The starting design was a nanobody of 124 residues, and it sat with all three of its CDR loops against a bacterial class IV aminotransferase, on a patch built from helix, strand and loop. Every structure and outcome I describe was computed by a predictive model, and none was measured.

The target sequence was: MIAVSPPPPPFADAPRLQLQSYAREAAHLKHVATFGLIHARRAARAAGFDDALFVDSEGRISEGSLWNIGFVKGDDVIWPQAPMLAGVAQALVERGLSDAGMTGRTEPVRVADLALFDGAFLCNSATPACAIAAIGERAFTMAPGLIDRLQRAWASNPVQPL

The starting nanobody was: QVQLQESGGGLVQAGGSLRLSCTVSGRTGLGDTIGWFRQAAGKGREFVAAMLWSFGLTYHTDSVKGRFTISKDSAKNTMYLQMNSLKPEDTAVYYCAHYPEYRESDDPSDWSNWGQGTQVTVSS

I number each chain sequentially, without an antibody scheme. In CDR1, the binder's L30 lay against target L114, A115 and R138. In CDR2, L52 met target V111, L57 met target Q20 and S21, and F55 nestled among target L19, V111, L114, I135 and G136. In CDR3, Y102 rested on target V55 and G59, R103 lay along target E58, and E104 made a backbone-to-backbone hydrogen bond with target S57. Each variant was made from the best design so far, which I'll call the template.

The first variant was Y102A, in CDR3. In silico, it was predicted to lower affinity for the target sharply. The tyrosine had covered target V55 and G59, and with alanine the nanobody could no longer be placed with confidence. A glycine leaves its backbone exposed for a flat ring to lie on, and I infer that a methyl group was too small to cover that surface.

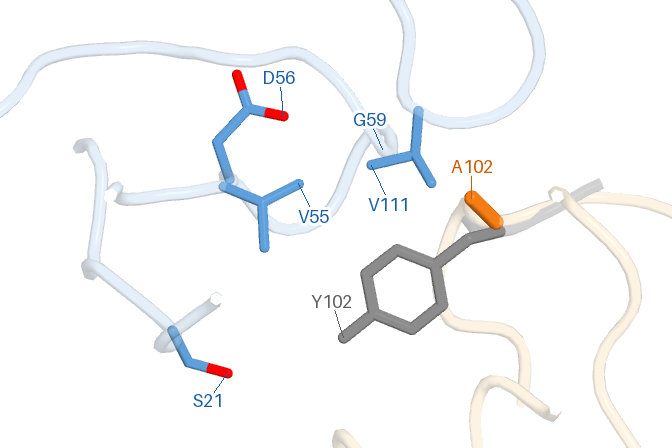
Y102A is shown with the old side chain in gray, the new one in orange, and target residues including V55, G59 and V111 in blue. In every panel, a dashed line is a polar contact in that particular model; only those that persist from model to model count as bonds in the text.

With L30Q+S54R+Y102S, predicted binding came out far weaker than for the template. L30 had leaned on target L114, A115 and R138, S54 had grazed target E137, and Y102 had covered target V55 and G59. No reliable pose remained. An arginine near a glutamate might sound attractive, but this variant also traded a leucine and an aromatic ring for polar groups, and I can't divide the blame.

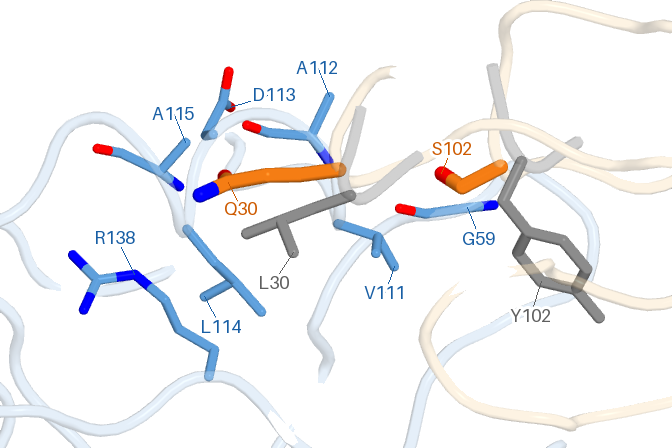
L30Q and Y102S are overlaid on the template's pose, near target G59, L114, A115 and R138.

I'd call L30H+G31S+R103Q a heavy loser for predicted binding. Histidine replaced the leucine beside target L114 and A115, serine added bulk where G31 skimmed target V111 and A112, and glutamine removed the positive charge beside target E58. The model found no convincing placement, and any of these changes could have contributed.

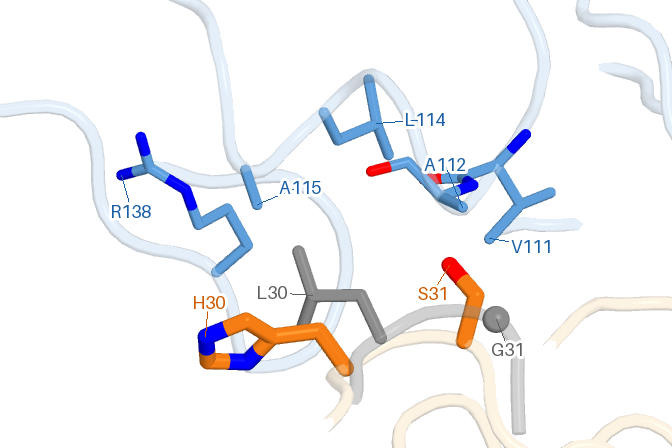
L30H and G31S are laid onto the template's pose beside target V111, A112, L114, A115 and R138.

In silico, S54T+E101F+Y102F was expected to cut affinity severely. S54 had only brushed target E137, and E101 had no stable partner, whereas Y102 sat on target V55 and G59. Phenylalanine kept that ring, yet the pose became uncertain. The lost hydroxyl may have mattered, but so might the branched threonine or the exchange of an acid for a bulky ring at binder position 101.

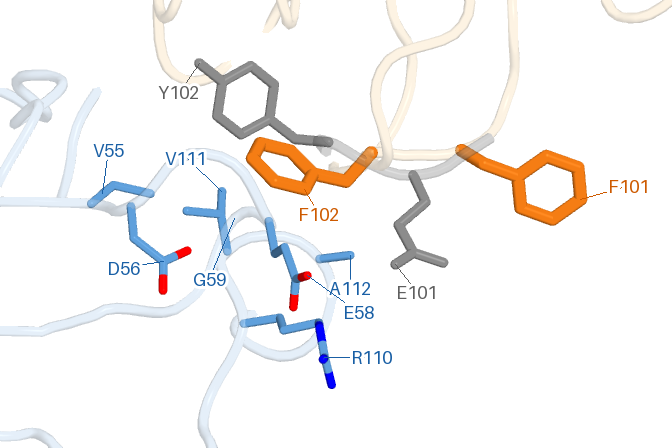
Y102F and E101F appear with target V55, G59, R110 and V111.

With Y99L, in CDR3, modelled binding came out stronger than for the template. Neither the tyrosine nor the leucine made lasting contact with the target, but the binder's Y102 now reached target V111 as well. My reading is that the smaller side chain let the loop settle differently and so helped indirectly. Y99L was carried forward into the template.

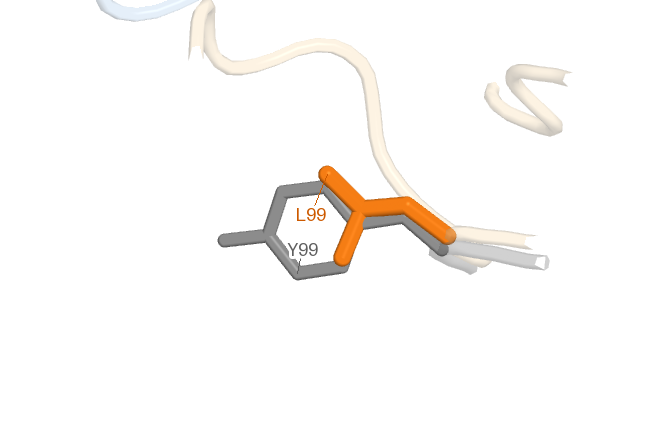
Y99L is shown with no target residue close enough to draw.

I'd call Y102P a loser by a wide margin in predicted affinity. The tyrosine by then touched target V55, G59 and V111, and proline left no trustworthy pose. Proline restricts the backbone and offers no broad aromatic face. Taken with the alanine result, this suggested that the site depended on the tyrosine's large side chain.

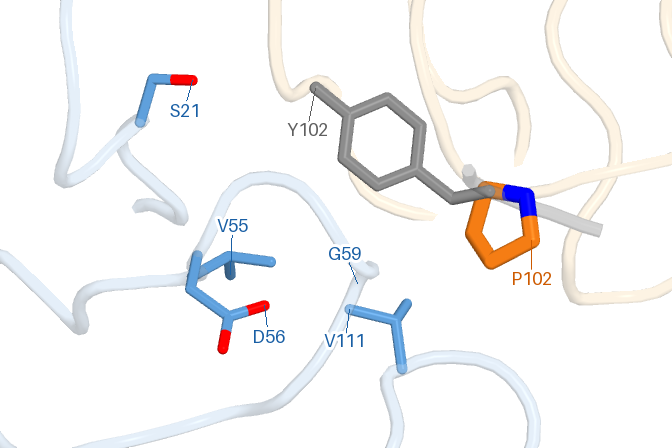
Y102P is drawn with target V55, G59 and V111 among its neighbors.

In silico, E104G lowered the expected affinity drastically. E104 had lain against target S57 and hydrogen-bonded to it through the backbone, and with glycine the complex was no longer well defined. Glycine can make the same bond in principle. I suspect that its flexibility, or the loss of side-chain packing, made the arrangement harder to hold.

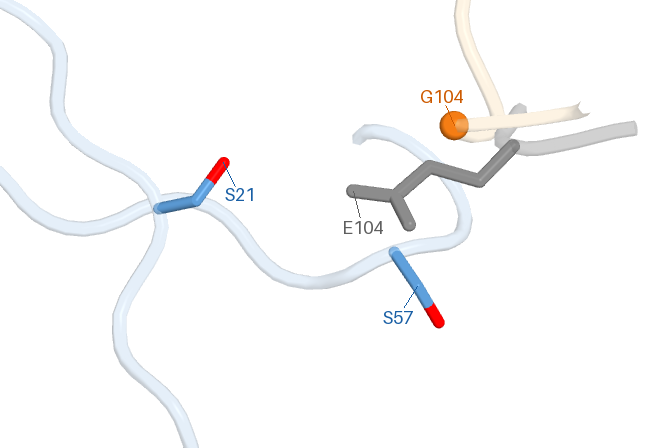
E104G is shown with target S21 and S57.

With L52S+F55R+L57R, all in CDR2, computed binding came out much weaker than for the template. L52 had touched target V111, F55 had occupied the patch around target L19, V111 and I135, and L57 had touched target Q20. The variant had no dependable placement. Burying charge against nonpolar side chains is costly, which offers a likely explanation, though none of these substitutions was tested alone.

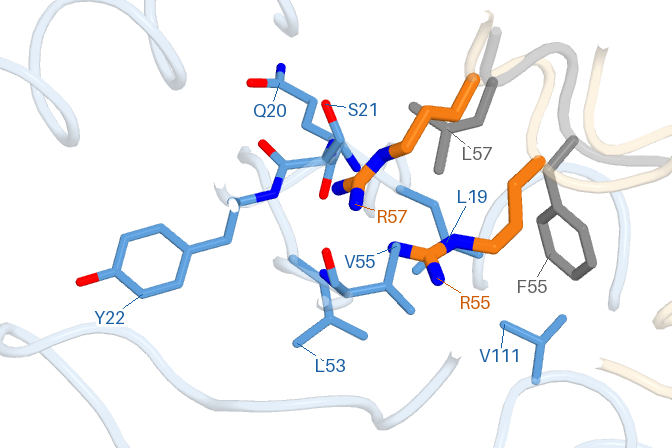
F55R and L57R are superimposed on the template's pose, near target L19, Q20, S21 and V111.

I'd call L52I a major loser for modelled binding. Leucine had rested against target V111, and its isomer left the nanobody without a credible pose. Isoleucine is similarly hydrophobic but branches closer to the backbone, so I infer that shape mattered here, either for meeting the valine or for supporting CDR2.

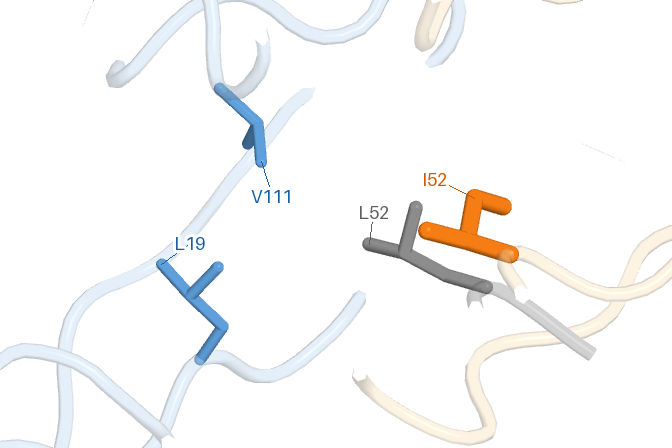
L52I appears beside target L19 and V111.

In silico, D32S, in CDR1, was predicted to raise affinity for the target. Neither aspartate nor serine held a consistent contact there, so the contacts at this position don't explain the gain. Removing a negative charge may have suited a site with several acidic residues, but that is conjecture. D32S joined Y99L in the template.

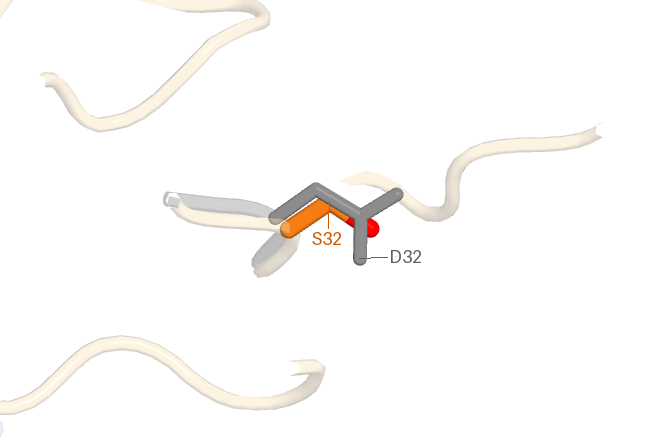
D32S is shown without target residues, since none lay near enough.

With R103P, predicted binding came out far below that of the template. The arginine had lain along target E58, and the proline variant could not be positioned reliably. Proline removed a long, positive side chain from beside an acid and also constrained the backbone between the binder's Y102 and E104. Either effect could have disturbed CDR3.

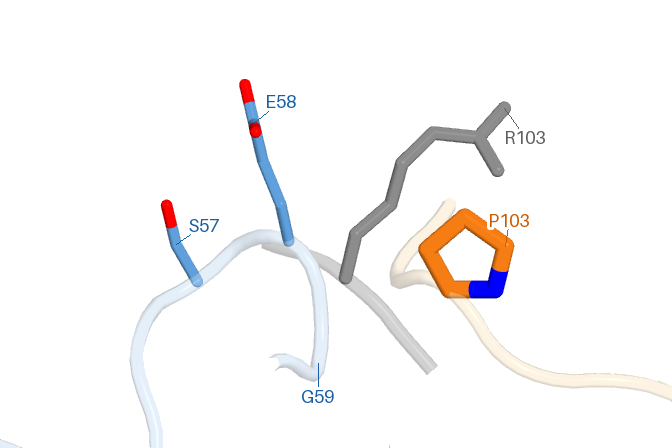
R103P is drawn against target S57, E58 and G59.

I'd call F55L+E101D+E104G a big loser for expected binding. In this template, E101 formed a salt bridge with target R110, while F55 still filled the patch around target L19 and I135, and E104 still bonded to target S57. No clear pose survived. Leucine is smaller than phenylalanine, and aspartate has less reach than glutamate, but E104G had already been damaging alone, so I can't convict the other two.

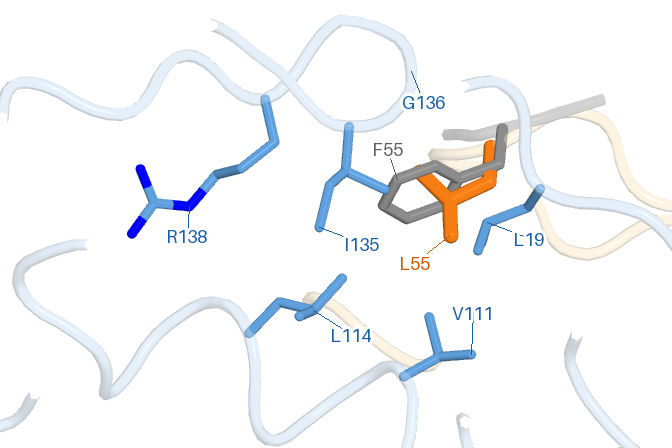
F55L is placed on the template's pose among target L19, V111, L114 and I135.

In silico, W53L left the predicted affinity about where it was. Neither tryptophan nor leucine engaged the target steadily, even though the neighboring binder residue, L52, did. The large ring was apparently dispensable, and the template stayed as it was.

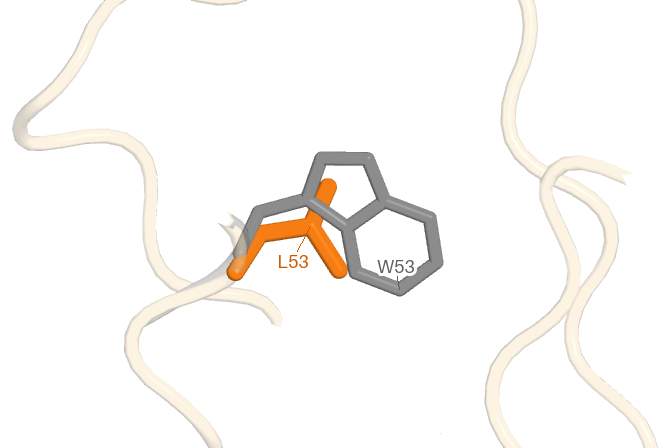
W53L is shown with no target residue within drawing distance.

With L52W+F55I+E104N, modelled binding came out very much weaker than for the template. Tryptophan added bulk where L52 met target V111, isoleucine replaced the ring lying against target L19 and I135, and asparagine shortened the residue at target S57. The placement became doubtful. Crowding at the hydrophobic patch is plausible, though the individual effects can't be separated.

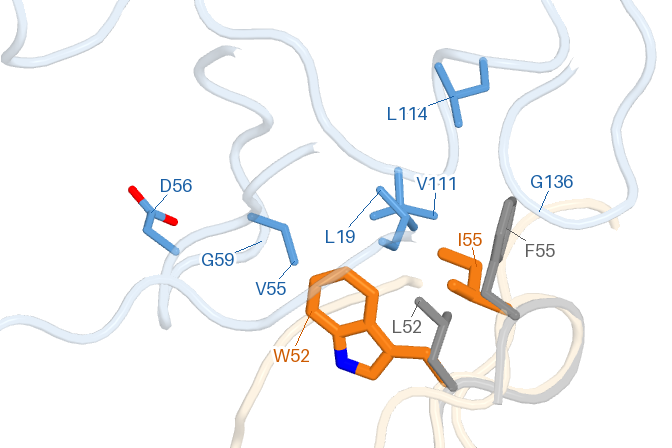
F55I and L52W are overlaid on the template's pose near target L19, V111 and L114.

I'd call L52F+F55N+L57E a severe loser for predicted binding. It put a larger ring at the contact with target V111, a polar amide in the patch around target L19 and I135, and an acid where leucine had met target Q20 and S21. No secure pose emerged. Together, these substitutions probably spoiled both the fit and the nonpolar character of CDR2.

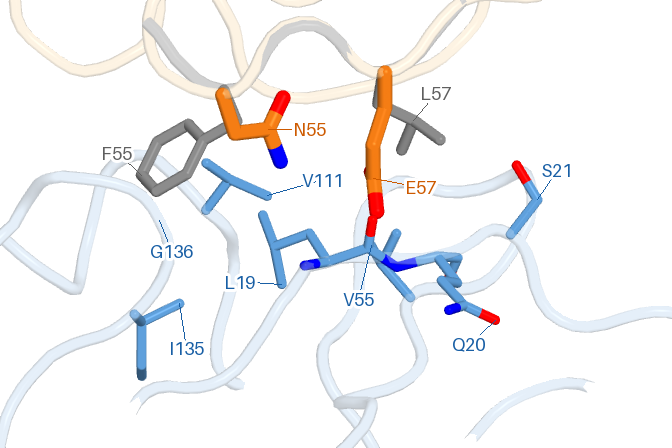
F55N and L57E are set onto the template's pose beside target L19, Q20, S21 and I135.

In silico, W53L+F55M+Y59R was expected to raise affinity for the target. M55 kept the contacts with target L19, V111 and I135 but gave up those with L114 and G136. L53 now grazed target E137, and R59, like the tyrosine before it, had no regular partner. Elsewhere, the binder's S54 gained a backbone-to-backbone hydrogen bond with target E137, and its framework residue K72 gained a salt bridge to the same glutamate.

Methionine is hydrophobic and flexible, so it may have preserved the core packing while letting the loop shift. Still, W53L alone had been neutral and the other two were never isolated, so the credit belongs to the combination. All three went into the template.

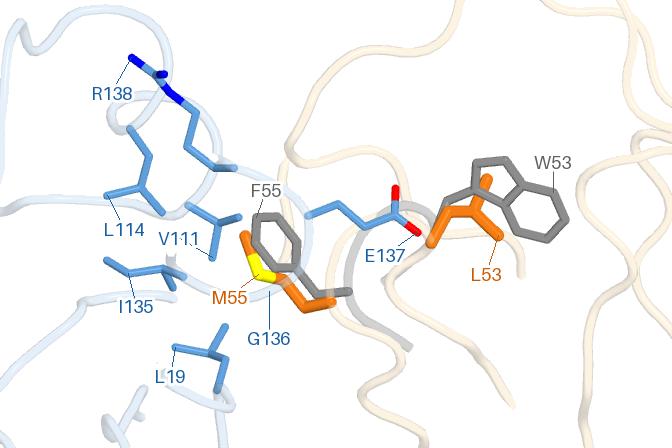
F55M and W53L appear with target L19, V111, I135 and E137.

With G31P, computed binding came out far weaker than for the template. Glycine had made only glancing contact with target V111 and A112, yet proline left the pose unresolved. CDR1 may have needed either the room or the backbone angles that glycine allows, which would also fit the earlier variant containing G31S.

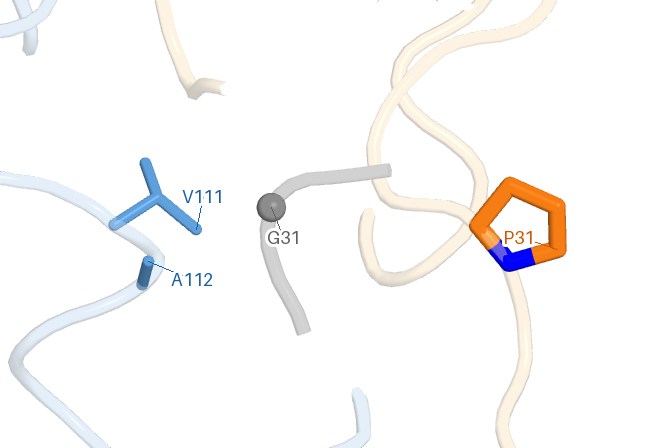
G31P is laid onto the template's pose next to target V111 and A112.

The best design overall therefore carried D32S+W53L+F55M+Y59R+Y99L. It was predicted to bind far better than the starting nanobody, and its interface was modelled with confidence.

Its sequence was: QVQLQESGGGLVQAGGSLRLSCTVSGRTGLGSTIGWFRQAAGKGREFVAAMLLSMGLTRHTDSVKGRFTISKDSAKNTMYLQMNSLKPEDTAVYYCAHLPEYRESDDPSDWSNWGQGTQVTVSS

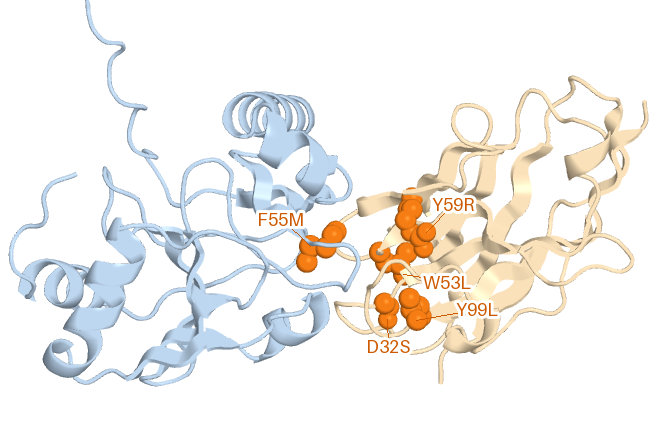
The whole final complex is shown with the target in pale blue, the binder in pale orange, and the side chains that differ from the start as orange spheres.

So what did this target want from a binder? The predictions favored well-fitted nonpolar side chains on its hydrophobic patch: the binder's L30 against target L114 and A115, L52 against target V111, and methionine or phenylalanine at position 55 against target L19, V111 and I135. The binder's L57 lay alongside, at target Q20. In CDR3, they favored tyrosine at 102 over target V55 and G59, arginine at 103 beside target E58, and glutamate at 104 with its backbone bonded to target S57. The best design also set E101 against target R110 and held target E137 through the S54 backbone and the K72 side chain.

The predictions argued against proline at binder positions 31, 102 and 103, alanine at 102, glycine at 104 and even isoleucine at 52. Less directly, they argued against polar or charged replacements for the hydrophobic contacts. They favored keeping that contact chemistry and adjusting the residues nearby, where leucine at 99 and serine at 32 each improved predicted binding without steadily touching the target.